# Building a small binder for a flagellar protein

The target is a Rhodospirillales protein containing a flagellar basal-body/hook C-terminal domain. The binding site is helical and combines nonpolar side chains with small and polar ones. The binder is a 68-residue miniprotein that lays a four-stranded sheet across it.

Target sequence: MSIETSIQIALSGLAVATQRMTNTAHNTANIHSPAGAPEAAADGTGRERKFLPLDVVSIASDKVGANTVSKVRNPAVVNRYDPSAADSDEQGMVVRGNVSHTAESIALVIAYRQFQSNLTALRIANEMSQSTLDIKS

Starting binder: QSLTIEEPDYTVYIRDVKDDGLELILVVYYNKETKEIDYVIEQSEDGKLEENSPEAYEKAKEVVKEEQ

Backbone model:
Amino acid sequence: MSIETSIQIALSGLAVATQRMTNTAHNTANIHSPAGAPEAAADGTGRERKFLPLDVVSIASDKVGANTVSKVRNPAVVNRYDPSAADSDEQGMVVRGNVSHTAESIALVIAYRQFQSNLTALRIANEMSQSTLDIKS
Amino acid sequence: QSLTIEEPDYTVYIRDVKDDGLELILVVYYNKETKEIDYVIEQSEDGKLEENSPEAYEKAKEVVKEEQ
């Protein structure tokens, strides 16, 4: 494996880790947000934004480095009891994203550790590139 | 090491913190609307996550002060 390939693998890993951290933070930030497909706003000012949780999923590939796609979580939404919510129905039920605070917190820390690991790998590859150049001279 | 993630309603700070020589992870969800910290997560030495512990909350206040 060449030094250049090792650098590309590390950069790809940084990108994936960043995507996973951003996704997890986004899911947690929207745990109380109205969820589902966008709908017309009640006051006619446009479309009401709705939240859909995504997962970052690894895929098999011939390409060097990490390869992922984003998928809508299945199930994407759940019903919760919250009669104080502005969007609750007559039974006090709301529709929210299928987000567990605990699961998202675990995923965030794992992704952060992955980010740190890829930074270390990149640093090592850069050091090896400098050592190889010195030897040749 | 530090990382910050911006969301419409939250700023999320991720920080390495040291406590008695141990390197721990602190995650702070700062609510931009209320200007309060809604969630604090700290990884303990054994790798478990604790939410909203009083000690973690005090560390999170310091992080928010430094970033503002």
């Amino acid at each position: 494996m060449s030094i250049e390939t090792s650098i590309q693998i590390a950069l790809s890993g940084l990108a994936v880790a960043t995507q996973r951290m951003t996704n997890t933070a986004h899911n947690t930030a929207n745990i109380h947000s109205p969820a589902g497909a966008p709908e017309a706003a009640a006051d006619g000012t446009g479309r009401e934004r709705k939240f859909l949780p995504l997962d970052v999923v690894s895929i098999a590939s011939d390409k060097v480095g990490a390869n992922t796609v984003s998928k809508v979580r299945n199930p994407a939404v759940v019903n919760r009891y919250d009669p104080s919510a502005a969007d609750s129905d007559e039974q006090g039920m709301v529709v929210r994203g299928n987000v567990s605070h605990t699961a998202e917190s675990i995923a965030l820390v794992i992704a952060y550790r992955q980010f740190q690991s890829n930074l270390t790998a990149l640093r090592i590859a850069n050091e090896m590139s400098q050592s190889t150049l010195d030897i040749k001279s | 090491q530090s990382l910050t993630i911006e969301e419409p309603d939250y700023t999320v700070y991720i920080r390495d913190v040291k406590d008695d020589g141990l390197e721990l992870i602190l995650v702070v969800y700062y609510n931009k609307e209320t200007k309060e910290i809604d969630y604090v997560i700290e990884q303990s030495e054994d790798g478990k996550l604790e939410e909203n512990s009083p000690e973690a909350y005090e560390k999170a206040k310091e992080v928010v002060k430094e970033e503002q």

The structures, and every verdict on whether binding rises, falls or holds, come from computation rather than measurement.

The site spans target residues M21 to H32 and H101 to Q116. Binder strand 1 runs along the first stretch, strands 2 and 3 bridge the two, and strand 4 and the loop after it lie mainly against the second. Each variant carries one binder substitution and is compared with the parent, the best design so far.

## Y29→W

The model says Y29→W weakens the interface. The tyrosine, on strand 3, rests against the target's T28. Tryptophan keeps that contact and reaches target L108, while binder E51 gains a hydrogen bond to target T102. These additions do not explain the loss, though the larger ring may fit less comfortably.

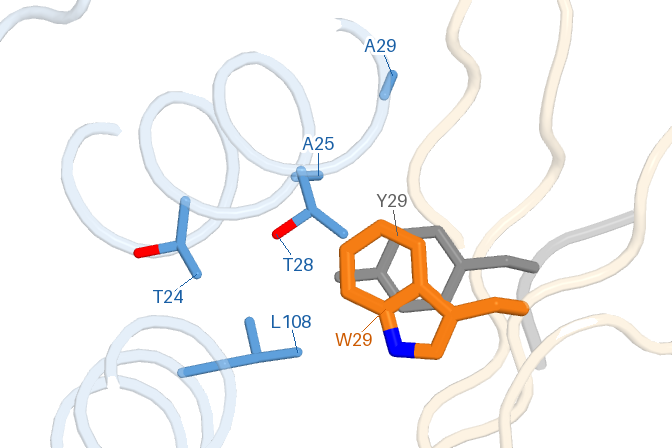
Y29→W near target T28 and L108, with the old side chain gray, the new one orange and target residues blue. Throughout, dashed lines are the polar contacts of just the one model drawn; some don't hold up in repeat predictions, and the text doesn't count them.

## Y29→H

The Y29→H variant's predicted affinity also decreases. Histidine is smaller and more polar than the tyrosine that meets target T28, and the model cannot place this variant reliably. With both a larger and a smaller ring doing worse, tyrosine's particular size and shape seem to matter.

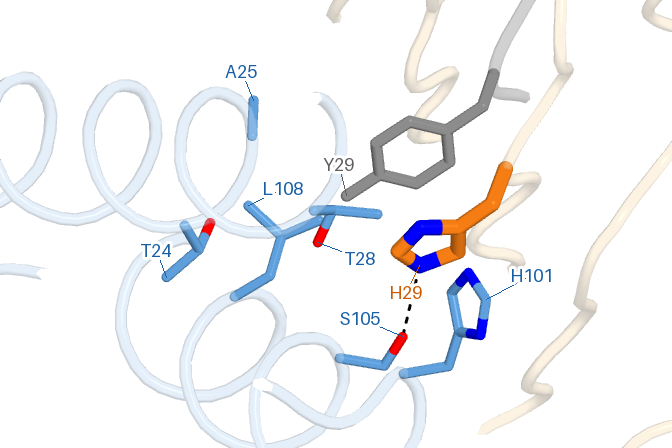
Y29→H with target T24, A25, T28, H101, S105 and L108.

## V27→Y

Compared with the parent, V27→Y is predicted to reduce affinity sharply. The valine sits on strand 3 against the target's L108, a simple hydrophobic pairing. With tyrosine, no dependable binding arrangement emerges, probably because the space cannot take a long, rigid ring.

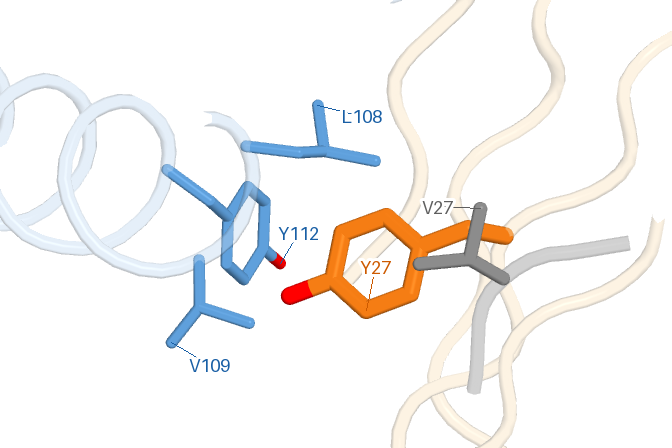
V27→Y beside target L108, V109 and Y112.

## E23→R

The E23→R mutant should bind less tightly than the parent. The glutamate, on strand 3, only grazes the target's R113, and arginine finds no lasting partner. Reversing the charge near a target arginine plausibly turns a weak attraction into repulsion.

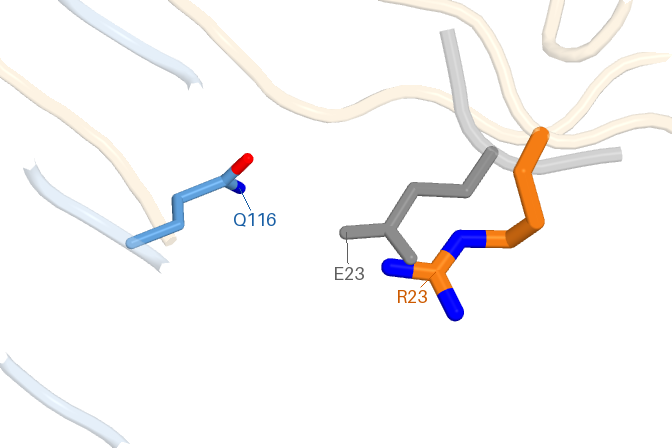
E23→R with target Q116.

## E7→D

In the model, E7→D weakens the interface. From strand 1, the glutamate hydrogen-bonds to the target's H26 and lies against both H26 and A29. Aspartate keeps the charge but is a methylene shorter, and the variant's placement becomes uncertain. I suspect the carboxylate needs the extra reach.

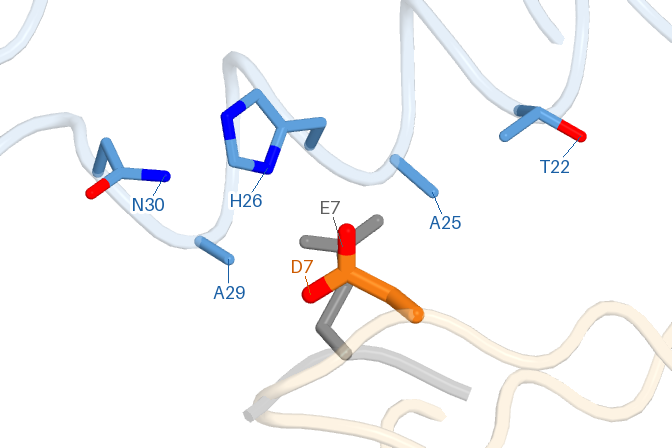
E7→D near target T22, A25, H26, A29 and N30.

## Y39→T

Predicted affinity falls for the Y39→T variant. This strand 4 tyrosine leans on the target's H101 and hydrogen-bonds to its H32. The threonine variant has no convincingly modelled complex. Threonine still offers a hydroxyl, but presumably lacks the length and flat surface to serve those histidines.

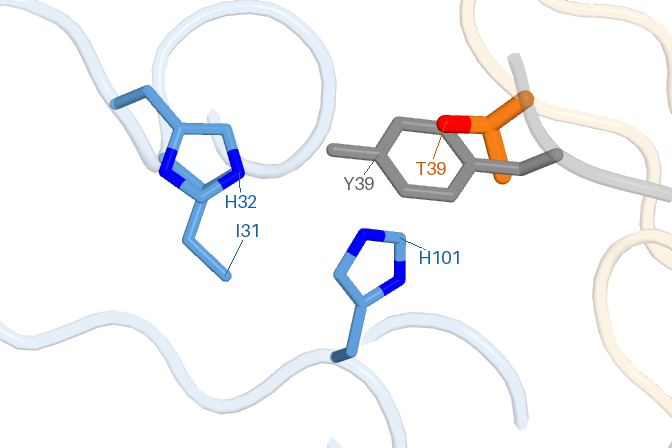
Y39→T with target I31, H32 and H101.

## L49→Y

L49→Y is predicted to lower affinity relative to the parent. The leucine extends from a loop to cover target S105, I106 and V109, and tyrosine leaves the docking unresolved. A branched aliphatic side chain likely fits this mostly nonpolar patch better than a flat ring with a polar tip.

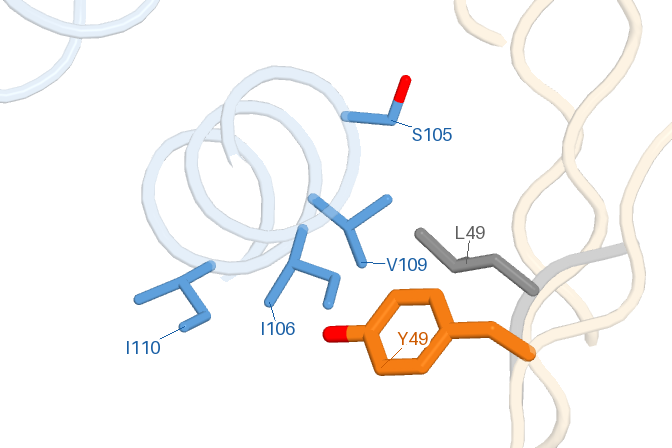
L49→Y against target S105, I106, V109 and I110.

## E42→Y

The E42→Y mutant should bind more tightly than the parent. Neither residue makes a persistent target contact from this strand 4 position, but the surroundings shift. Binder Y39 trades its hydrogen bond to target H32 for one to S105, binder Y29 adds contact with target A25, and binder E51 hydrogen-bonds to target T102.

The benefit looks indirect: tyrosine favors β-structure more than glutamate does and may steady the sheet. This variant becomes the parent.

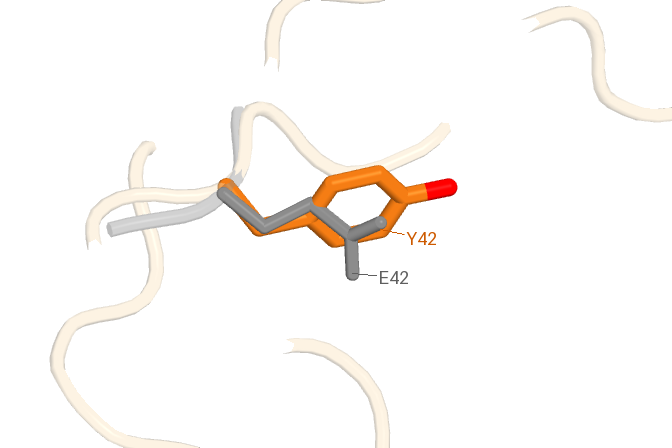
E42→Y, with no target residue close enough to be drawn.

## S2→G

The model says S2→G strengthens the interface. At the start of strand 1, serine and glycine alike only brush the target's Y112. Binder I14 regains a contact with target L108 that the starting design had, while hydrogen bonds are lost from the backbone of binder Q1 to target Y112 and from binder E51 to target S105.

Glycine's flexibility may let the terminus settle, although these contacts offer no clear explanation. The substitution is carried forward alongside E42→Y.

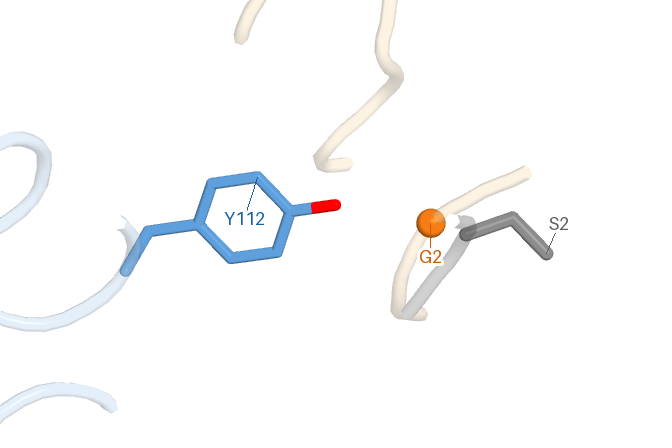
S2→G beside target Y112.

## V40→K

The V40→K variant's computed affinity drops steeply. The valine has no regular contact with the target, yet with lysine the complex cannot be modelled with confidence. Side chains alternate along a strand, and binder Y39 and I41 face the target, so V40 probably points into the binder's own core. A charge there could disrupt the fold.

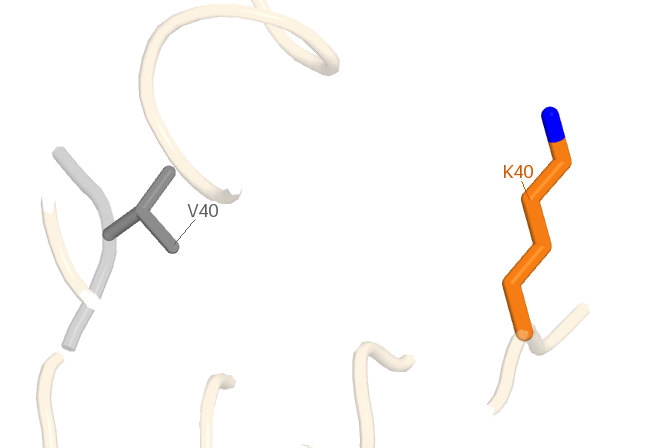
V40→K, with the variant laid onto the parent's pose and no target residue close enough to be drawn.

## L24→A

Against the parent, L24→A is predicted to enhance affinity. Neither side chain engages the target consistently from this strand 3 position. The only new contact is a hydrogen bond from binder E51 to the backbone of target T102. Trimming the leucine may let the sheet sit a little differently, but that is conjecture. The parent now carries S2→G, L24→A and E42→Y.

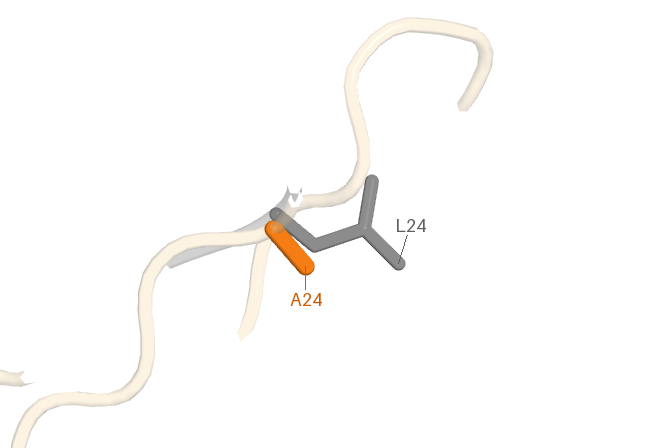
L24→A, with no target residue near enough to appear.

## Y10→L

The Y10→L mutant should bind about as well as the parent. On strand 2, tyrosine touches the target's A29, and leucine touches both A29 and T28. Binder E7 gains contact with target A25 as binder Y29 loses it. At target S105, binder Y29 takes over the hydrogen bond from Y39, and binder L49 loses contact.

These exchanges apparently cancel, suggesting that position 10 needs no aromatic ring. The parent keeps its tyrosine.

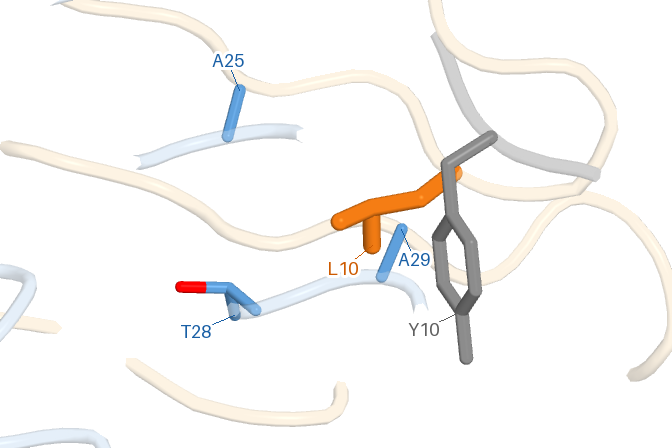
Y10→L near target A25, T28 and A29.

## I14→Y

According to the model, I14→Y greatly weakens the interface. The isoleucine, on strand 2, nestles against target L108 and Y112, whereas the tyrosine variant finds no trustworthy fit. As at binder position 27, a bulky ring beside target L108 probably keeps the sheet from lying close.

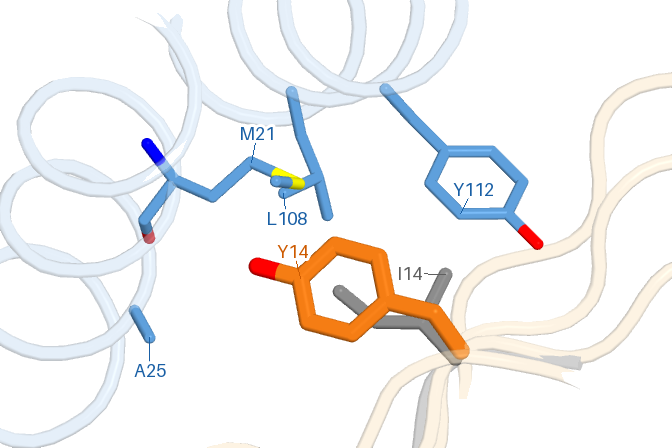
I14→Y among target M21, A25, L108 and Y112.

## L3→I

The L3→I variant's predicted affinity is essentially maintained. Both isomers reach from strand 1 to the target's M21, Y112 and F115. This hydrophobic cluster seems to accept the same volume with different branching. With nothing gained, leucine stays.

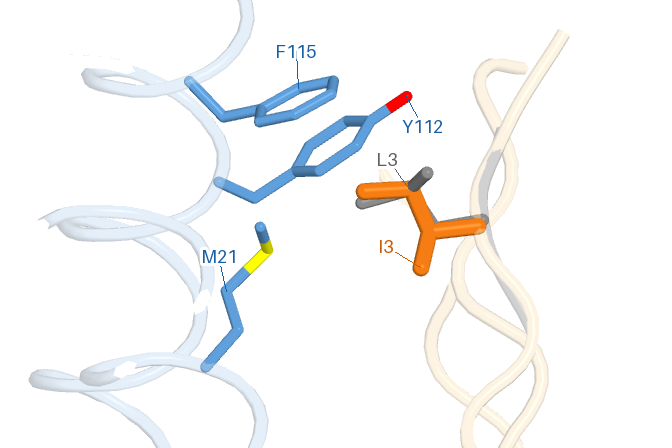
L3→I against target M21, Y112 and F115.

## V27→I

V27→I is predicted to preserve the parent's affinity. Isoleucine meets the target's L108 as valine does. Taken with the tyrosine result, this suggests room for one more carbon on a β-branched side chain, but not for a phenol ring. Valine is retained.

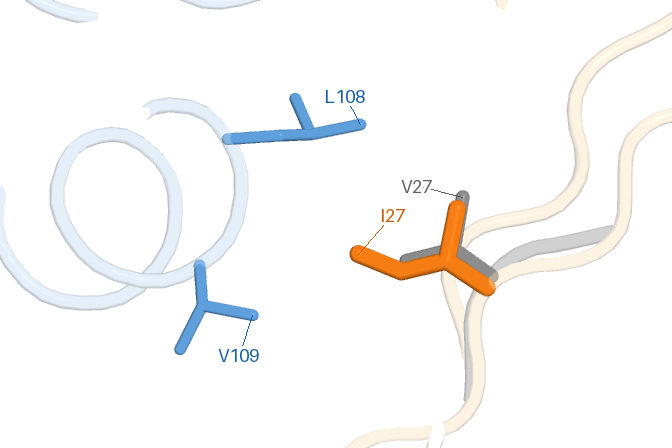
V27→I beside target L108 and V109.

## Q43→D

The Q43→D mutant should bind much as the parent does. The glutamine on strand 4 hydrogen-bonds to the target's R113, while aspartate forms a salt bridge with it and touches target V109. The cost of stripping water from the charges may offset their attraction. The parent is unchanged.

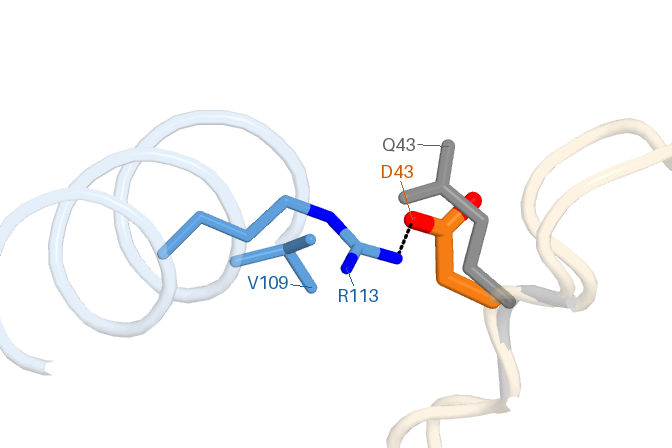
Q43→D with target V109 and R113.

## I5→H

The model says I5→H weakens the interface. The strand 1 isoleucine lies against target M21 and A25. Histidine keeps A25 but exchanges M21 for T22, and binder Q43 picks up contact with target V109. Losing the hydrophobic pairing with methionine is the likely cost, and isoleucine stays.

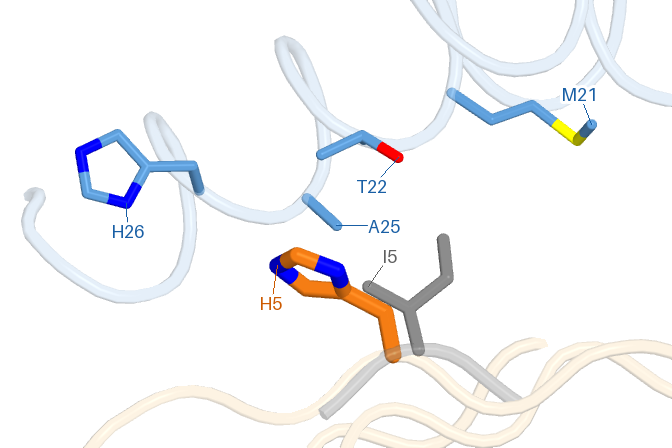
I5→H near target M21, T22, A25 and H26.

## The resulting design

The best design combines S2→G, L24→A and E42→Y. It is predicted to bind far better than the starting binder, and its interface is modelled with confidence.

Final binder: QGLTIEEPDYTVYIRDVKDDGLEAILVVYYNKETKEIDYVIYQSEDGKLEENSPEAYEKAKEVVKEEQ

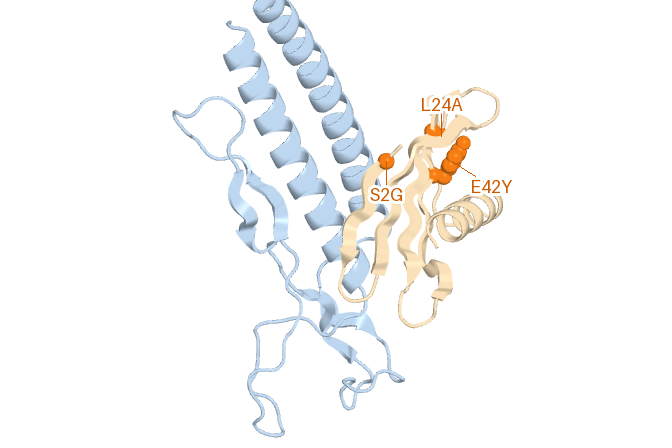
The final complex, with the target pale blue, the binder pale orange and the side chains that differ from the start as orange spheres.

## What this target wants

The predictions favor aliphatic side chains over the target's hydrophobic surface: binder L3, I5, I14, V27 and L49, against target M21, A25, I106, L108, V109, Y112 and F115. Isoleucine serves equally at 3 and 27. Tyrosine is best avoided at 14, 27 and 49, as is histidine at 5.

Elsewhere, they favor tyrosine at binder positions 29 and 39, tyrosine or leucine at 10, a full-length glutamate at 7 for target H26, and glutamine or aspartate at 43 for target R113. Binder V12, I25 and I41 add packing, and D16 and E51 add hydrogen bonds, but none was varied.

Positions with little or no target contact matter too, and all the predicted gains arise there. The model favors glycine at binder position 2, alanine at 24 and tyrosine at 42, and disfavors arginine at 23 and especially lysine at 40.